# Fitting a nanobody to the strands and loops of a DUF3224 domain

This site on a bacterial DUF3224 domain-containing protein poses a mixed chemical problem. Its strands expose methionine, leucine and tyrosine close to charged residues, and the surrounding loops offer polar backbone. A binder has to cover the greasy parts without burying polar groups that have no partner. All structures and binding effects described here are computed, not measured.

Target sequence: MIATGTFEVDLTPQEDEAAPAGRMVINKTYQGGLAGKGLGQMISKRTDNGVAVYFAIEEFEGTLKGRAGTFSLLHNGNMSAETQSLNISVLEGSASGDLAGLKGAMRIIQQDGKHSYELDFEL

Starting nanobody (VHH): QVQLVETGGGLVQPGGSLRLSCTASGFAIGLYDMNWVRQAPGKGLEWLSGIYWIADVKYYADSVKGRFTISRDNAKNTLYLQMNSLQPDDTAVYFCAKGGPYDIYYLKSVEGLAYWGQGTQVTVSS

Co-folded model of the target and the binder:
Amino acid sequence: MIATGTFEVDLTPQEDEAAPAGRMVINKTYQGGLAGKGLGQMISKRTDNGVAVYFAIEEFEGTLKGRAGTFSLLHNGNMSAETQSLNISVLEGSASGDLAGLKGAMRIIQQDGKHSYELDFEL
Amino acid sequence: QVQLVETGGGLVQPGGSLRLSCTASGFAIGLYDMNWVRQAPGKGLEWLSGIYWIADVKYYADSVKGRFTISRDNAKNTLYLQMNSLQPDDTAVYFCAKGGPYDIYYLKSVEGLAYWGQGTQVTVSS
Repeated sequence: MIATGTFEVDLTPQEDEAAPAGRMVINKTYQGGLAGKGLGQMISKRTDNGVAVYFAIEEFEGTLKGRAGTFSLLHNGNMSAETQSLNISVLEGSASGDLAGLKGAMRIIQQDGKHSYELDFEL
Repeated sequence: QVQLVETGGGLVQPGGSLRLSCTASGFAIGLYDMNWVRQAPGKGLEWLSGIYWIADVKYYADSVKGRFTISRDNAKNTLYLQMNSLQPDDTAVYFCAKGGPYDIYYLKSVEGLAYWGQGTQVTVSS
């Protein structure tokens, strides 16, 4: 099954003298097949030679195609001059409410500053 | 090897608009945080706007929010600043700057910007 829509996102830097990698809080508002909010934590690293990576855990609360619940998304983004990959998956076992047993993967499409998603999921 | 060249400055009347361009060489602009900074006469550096490498999230200083728009064209390796409703207090040298290898806590700041252009003068005067 496929859910599609858009989201707005804001990143809030976190001060952390003990950590070598940057940290941010992710705030998302989802519209469409997902309707609700995402709250996430991100760590990232950028090298001077143009390699970058980020990891995040995002907590969703709201509805998926009208089914109410919560679930977690795991992010792993990698970027270089030659390649770019972004893996986003539902953390198996994280879903609650009418979404219990949810599995899936999300794809993000960015165009002209707009963020769209496709969640390919199973219930 | 890394080079940033700003263009599009000039003299404009109050209420007018300018579009600044920053052409990059030696790196792919879409892989980095890119920023606009200005320095008014006799003042320090003021961070204005940035575009973050993750999801192209855009940030603005309160002083320019709603009037200035940052964008980039990765195919042309060029960063832009559209400046509307310009006022005399916007008179400054405008720089584009590339984020360095520093962690993301340098976001929205001049601290940790690794490479700078030469600047382009913007003068807002009657």

Numbering is sequential along each chain and follows no antibody scheme. Every swap is in the binder, and each variant is compared with the parent, the best design up to that point.

## CDR1 and CDR2 across the site

Isoleucine in place of Leu31, in CDR1, is predicted to be neutral, so leucine stays. Leucine rests on target Met79 and hydrogen bonds through its backbone to target Arg46. Isoleucine loses that bond but adds contact with target Gly50 and Ser80, plausibly an even trade.

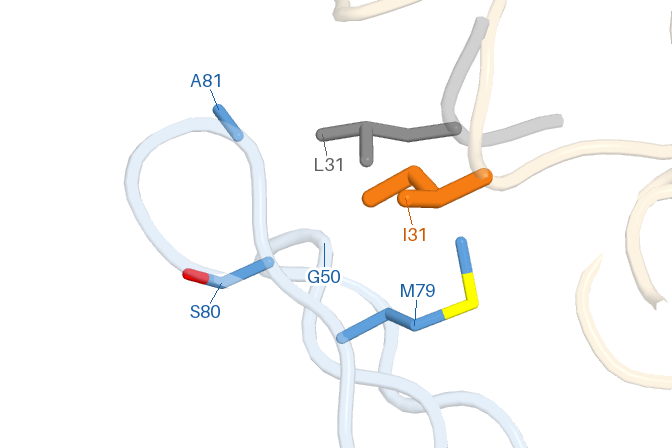
Isoleucine (orange) in place of Leu31 (gray), with target Gly50, Met79, Ser80 and Ala81 in blue. Here and below, any dashes link polar atoms that lie close in one sampled model; a bond that most other predictions lack is treated as absent in the text.

Histidine in place of Lys58, in CDR2, is predicted to be beneficial and is carried forward. Lysine has no lasting contact, whereas histidine lies against target Asp112 and Gly113 and hydrogen bonds to the Gly113 backbone. A compact ring may settle on this loop more readily than a flexible chain. Binder Tyr59 also gains a hydrogen bond to target Asp10.

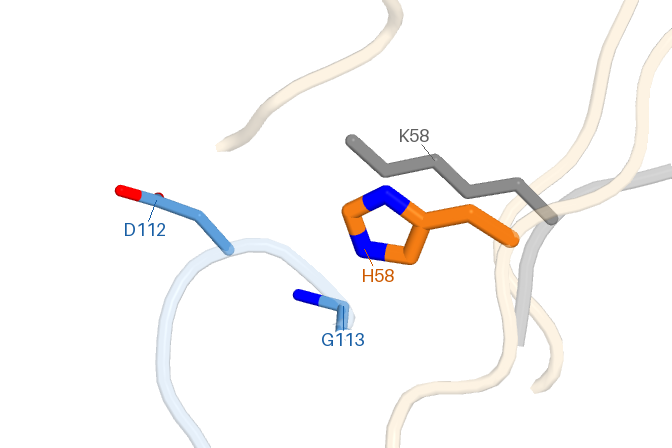
Histidine in place of Lys58, beside target Asp112 and Gly113.

With aspartate in place of Trp53, methionine in place of Ile54 and phenylalanine in place of Asp103, predicted affinity is far lower, and the parent stays. In the parent's CDR2, Trp53 covers target Ser44, Arg46, Ala52 and Met79, while Ile54 meets target Met42 and Tyr54. Asp103, in CDR3, has no regular partner. The variant cannot be placed reliably on the target. Losing the broad tryptophan ring is a likely cause, though no swap is isolated.

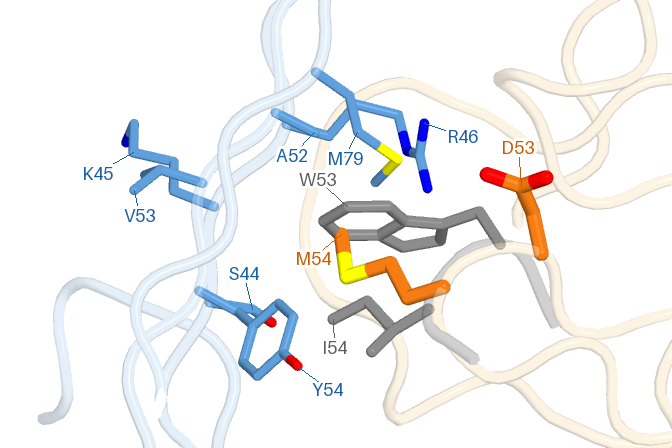
Aspartate in place of Trp53 and methionine in place of Ile54, with target Ser44, Arg46, Ala52, Tyr54 and Met79.

Alanine in place of Asp33, in CDR1, is predicted to be harmful and is dropped. Although this aspartate pairs with target Arg46 in the starting model, it makes no consistent contact in the parent, and neither does alanine. The cost may be indirect: binder His58 loses its contact with target Asp112 and its bond to target Gly113, though other contacts appear elsewhere.

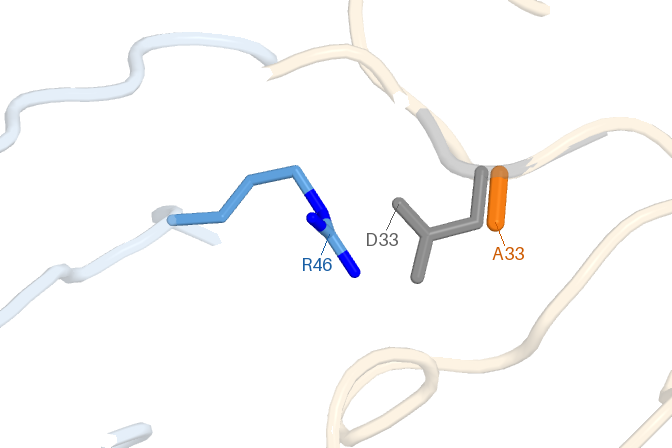
Alanine in place of Asp33, with target Arg46.

## CDR3 and CDR2 along the strands

Alanine in place of Gly100, in CDR3, is predicted to be harmless, and glycine remains. Both residues bond to target Arg46 through their backbone, which the added methyl group apparently leaves undisturbed.

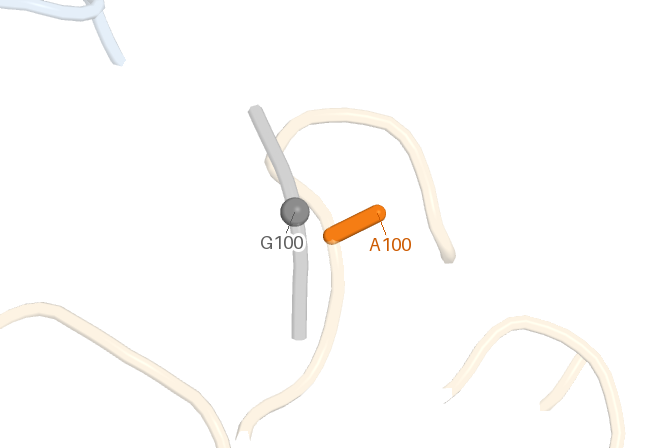
Alanine in place of Gly100, with no target residue near enough to draw.

Leucine in place of Ala55, in CDR2, gives higher predicted affinity and joins the parent. Both make the same backbone hydrogen bond to target His115, so their direct contacts do not explain the gain. Leucine may better fill the space near target Tyr54, Leu86 and Ile108. Elsewhere, binder Leu31 regains its bond to target Arg46, and binder His58 loses its bond to target Gly113.

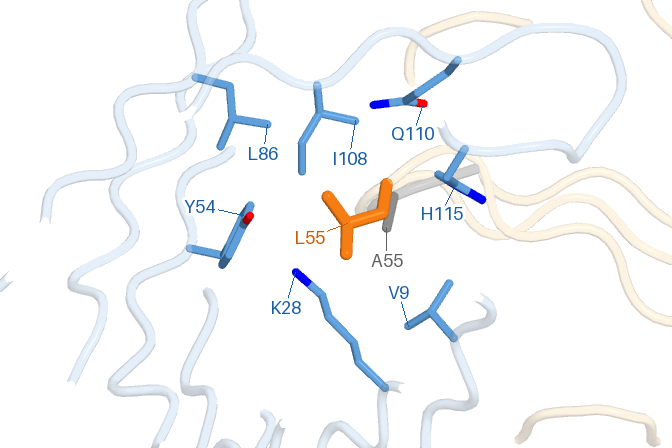
Leucine in place of Ala55, among target Tyr54, Leu86, Ile108 and His115.

Tyrosine in place of Leu107, in CDR3, is predicted to be neutral and is not kept. Leucine touches target Leu11 and Pro13. Tyrosine keeps the proline but exchanges the Leu11 contact for a hydrogen bond to target Asp10, while binder Asp103 gains a salt bridge to target Arg46. The polar gains may only offset the lost packing.

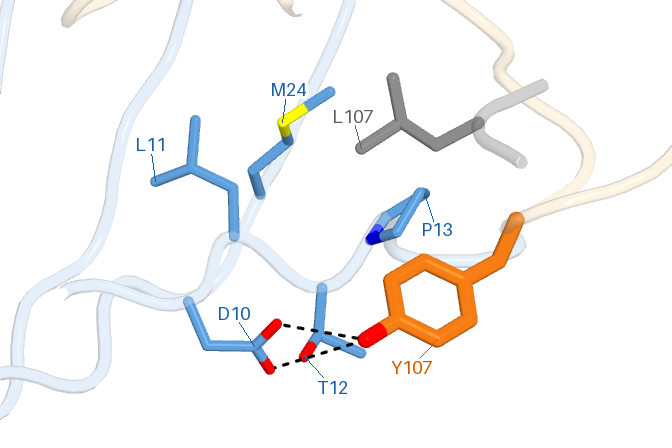
Tyrosine in place of Leu107, near target Asp10, Leu11 and Pro13.

## The CDR1 flank and the CDR2 edge

Valine in place of Tyr32, methionine in place of Ile54 and lysine in place of His58 are together predicted to be strongly deleterious, so none is kept. Valine loses the tyrosine's contact with target Arg46, and lysine only grazes target Asp112 and Gly113. Methionine still meets target Met42 and Tyr54 and adds Leu11. The losses at binder positions 32 and 58 are the likelier causes, but the effects cannot be separated.

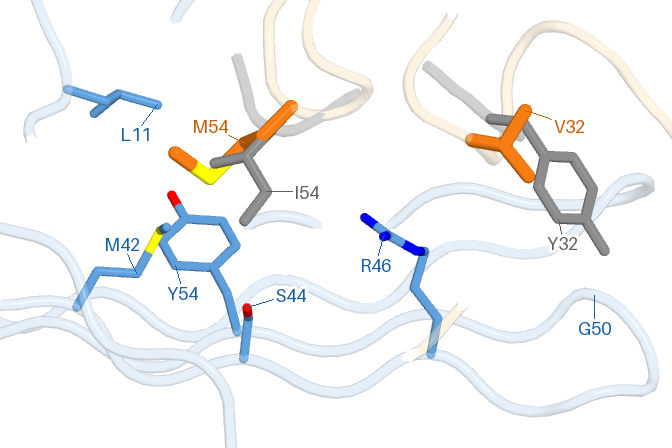
Valine in place of Tyr32 and methionine in place of Ile54, with target Leu11, Met42, Arg46 and Tyr54.

A variant with glutamate in place of Leu31, asparagine in place of Asp56 and valine in place of Tyr105 has lower predicted affinity and is set aside. Glutamate keeps target Arg46 and Met79 but loses Ser80. Asparagine still touches target Gln110, without the backbone hydrogen bond. In CDR3, valine gives up the tyrosine's contacts with target Ala21 and Gly22. Any of these losses could contribute.

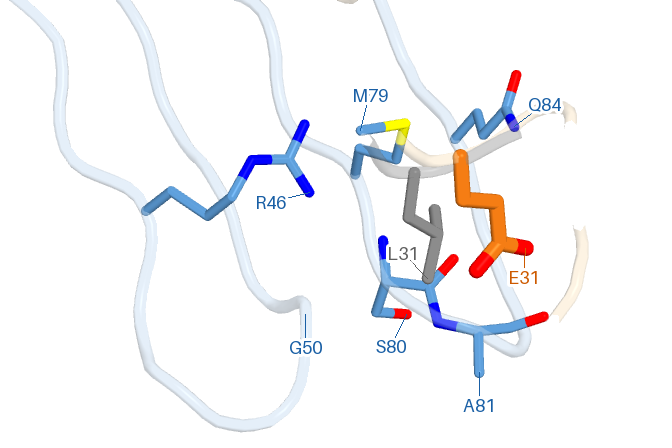
Glutamate in place of Leu31, near target Arg46, Met79 and Ser80.

Glutamate in place of Leu55 is predicted to be deleterious, so leucine stays. The backbone bond to target His115 survives, and glutamate adds a hydrogen bond to target Tyr54. That bond probably fails to repay the cost of stripping water from a carboxylate in largely nonpolar surroundings.

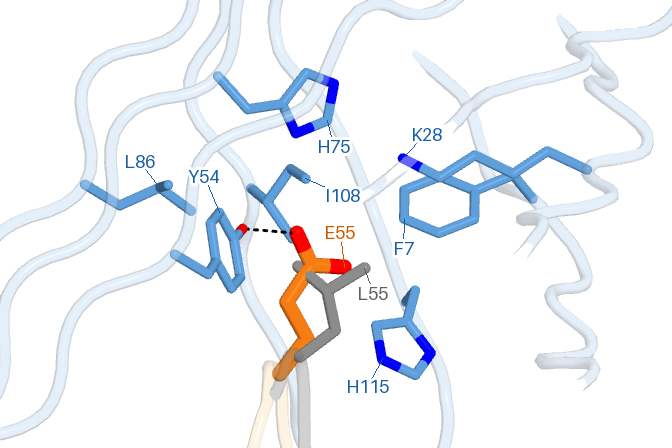
Glutamate in place of Leu55, among target Tyr54, Leu86, Ile108 and His115.

With asparagine in place of Leu55, predicted affinity is far lower, and the parent is unchanged. The backbone still bonds to target His115, and the contacts do not account for so large a drop. Since asparagine is close to leucine in size, an amide left without partners is a reasonable suspect.

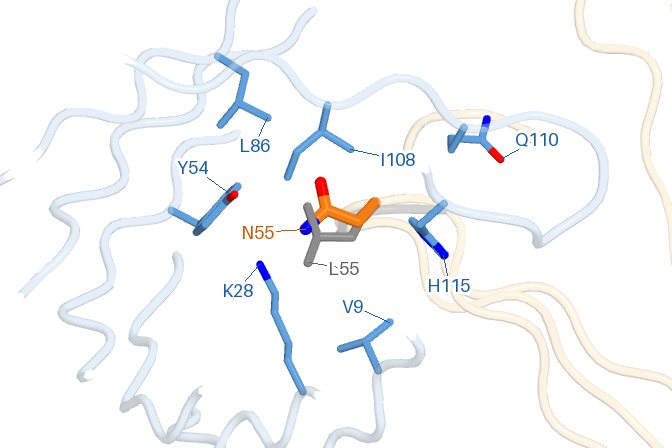
Asparagine in place of Leu55, with target Tyr54, Leu86, Ile108 and His115.

Combining lysine in place of Gly30, alanine in place of Leu55 and lysine in place of His58 is predicted to be very harmful, and the variant is discarded. Glycine, in CDR1, only brushes target Met79, while Lys30 rests on target Met79 and Ala81 and bonds to the backbone of Ser80 and Ala81. However, the other swaps undo both earlier gains, which probably outweighs this. Ala55 keeps the bond to target His115, but Lys58 hardly reaches target Asp112 and Gly113.

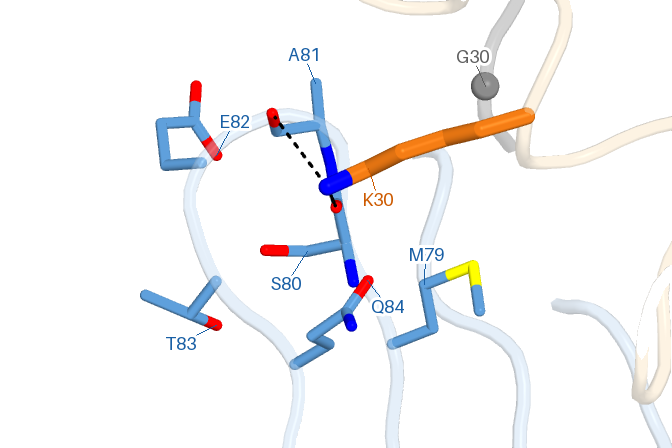
Lysine in place of Gly30, beside target Met79, Ser80 and Ala81.

Leucine in place of His58 is predicted to be neutral, and histidine is retained. Leucine loses target Asp112 but still lies against Gly113, and binder Leu55 now reaches target Ile108. This suggests that position 58 needs close contact more than a ring or a hydrogen bond.

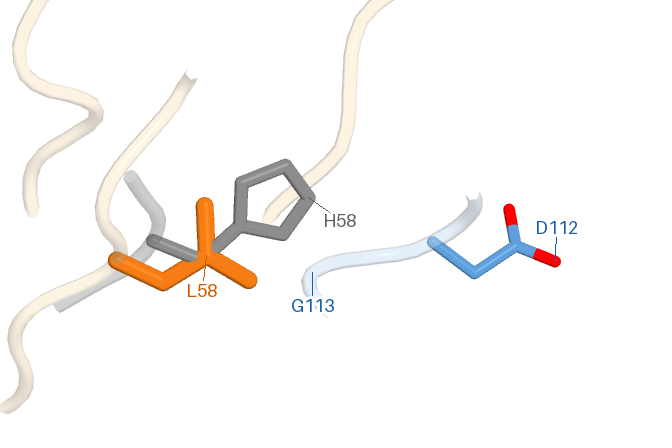
Leucine in place of His58, beside target Asp112 and Gly113.

Glutamine in place of His58 lowers predicted affinity and is dropped. Like lysine, it makes only marginal contact with target Asp112 and Gly113, and binder Leu107 also slips off target Leu11. Flexible polar chains seem to sit poorly against this loop.

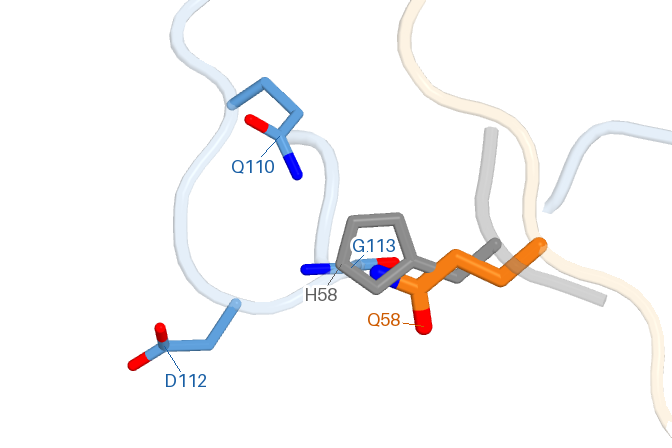
Glutamine in place of His58, with target Gln110, Asp112 and Gly113.

## The central strands and their bordering loops

Aspartate in place of Ile104, in CDR3, is predicted to be helpful and enters the parent. Isoleucine touches only target Gly22. Aspartate keeps that contact, hydrogen bonds to target Ser44 and forms a salt bridge with target Arg46, which binder Asp103 now pairs with too. A carboxylate probably suits this spot because both a hydroxyl and a positive charge are within reach.

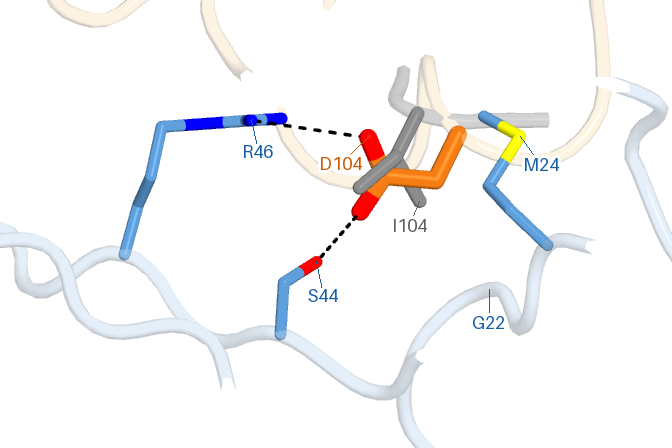
Aspartate in place of Ile104, with target Gly22, Met24, Ser44 and Arg46.

Histidine in place of Leu55 is predicted to be harmful, so leucine remains. Histidine keeps the backbone bond to target His115, presses against target Tyr54 and Leu86, and hydrogen bonds to that tyrosine. As with glutamate, the added contacts may not compensate for burying polar atoms.

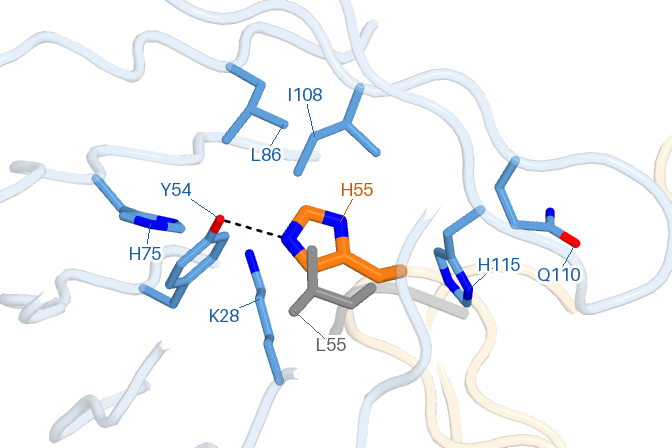
Histidine in place of Leu55, among target Tyr54, Leu86, Ile108 and His115.

With arginine in place of Gly30, serine in place of Asp56 and phenylalanine in place of Tyr105, predicted affinity is higher, and all three are kept. Where glycine scarcely meets target Met79, arginine lies on target Ala81 and bonds to the backbone of Ala81, Glu82 and Thr83, a natural role for its hydrogen bond donors. Serine touches target Gln110 without the aspartate's backbone bond. Phenylalanine trades a bond to the backbone of target Asp16 for packing against target Ala21. Arginine makes the most visible change, but the credit belongs to the set.

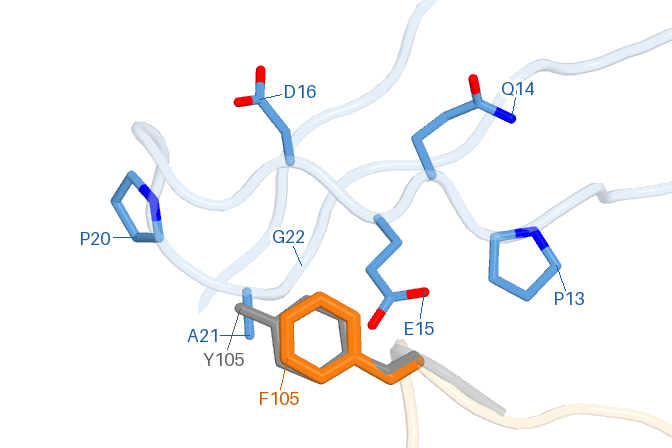
Phenylalanine in place of Tyr105, near target Asp16, Ala21 and Gly22.

## The whole interface

That variant is the best design overall, with far higher predicted affinity than the start. It carries Arg30, Leu55, Ser56, His58, Asp104 and Phe105.

Final nanobody: QVQLVETGGGLVQPGGSLRLSCTASGFAIRLYDMNWVRQAPGKGLEWLSGIYWILSVHYYADSVKGRFTISRDNAKNTLYLQMNSLQPDDTAVYFCAKGGPYDDFYLKSVEGLAYWGQGTQVTVSS

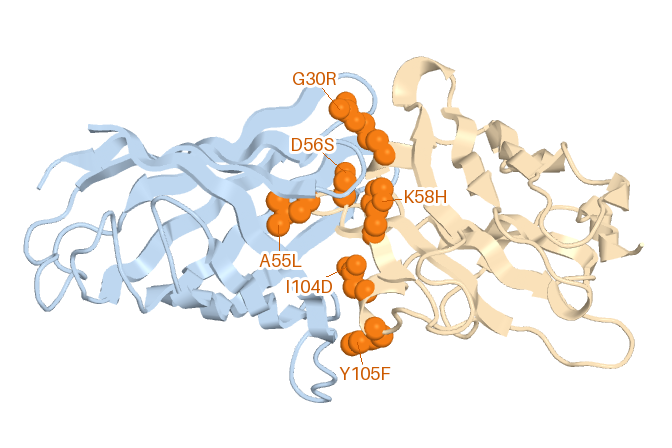
The final complex, with the target pale blue, the binder pale orange and side chains that differ from the start as orange spheres.

The predictions favor a nonpolar center, with binder Tyr52, Trp53, Ile54, Val57 and Leu107 covering target Leu11, Met24, Met42, Tyr54 and Met79. Binder position 55 does best with leucine, and position 58 with histidine or leucine lying against target Gly113.

Around that center, they favor polar groups with well-matched partners. Binder Asp104 and Asp103 pair with target Arg46, which binder Tyr32 and Trp53 also contact. Binder Arg30 reaches the target backbone from Ala81 to Thr83, although it is supported only together with Ser56 and Phe105.

They disfavor polar side chains at binder position 55, lysine or glutamine at 58, and alanine at 33. Removing the rings at 32 or 53 also looks risky, on the evidence of combined swaps. On this target, an extra hydrogen bond does not by itself raise predicted affinity, and it seems to help only where the surroundings suit a polar group.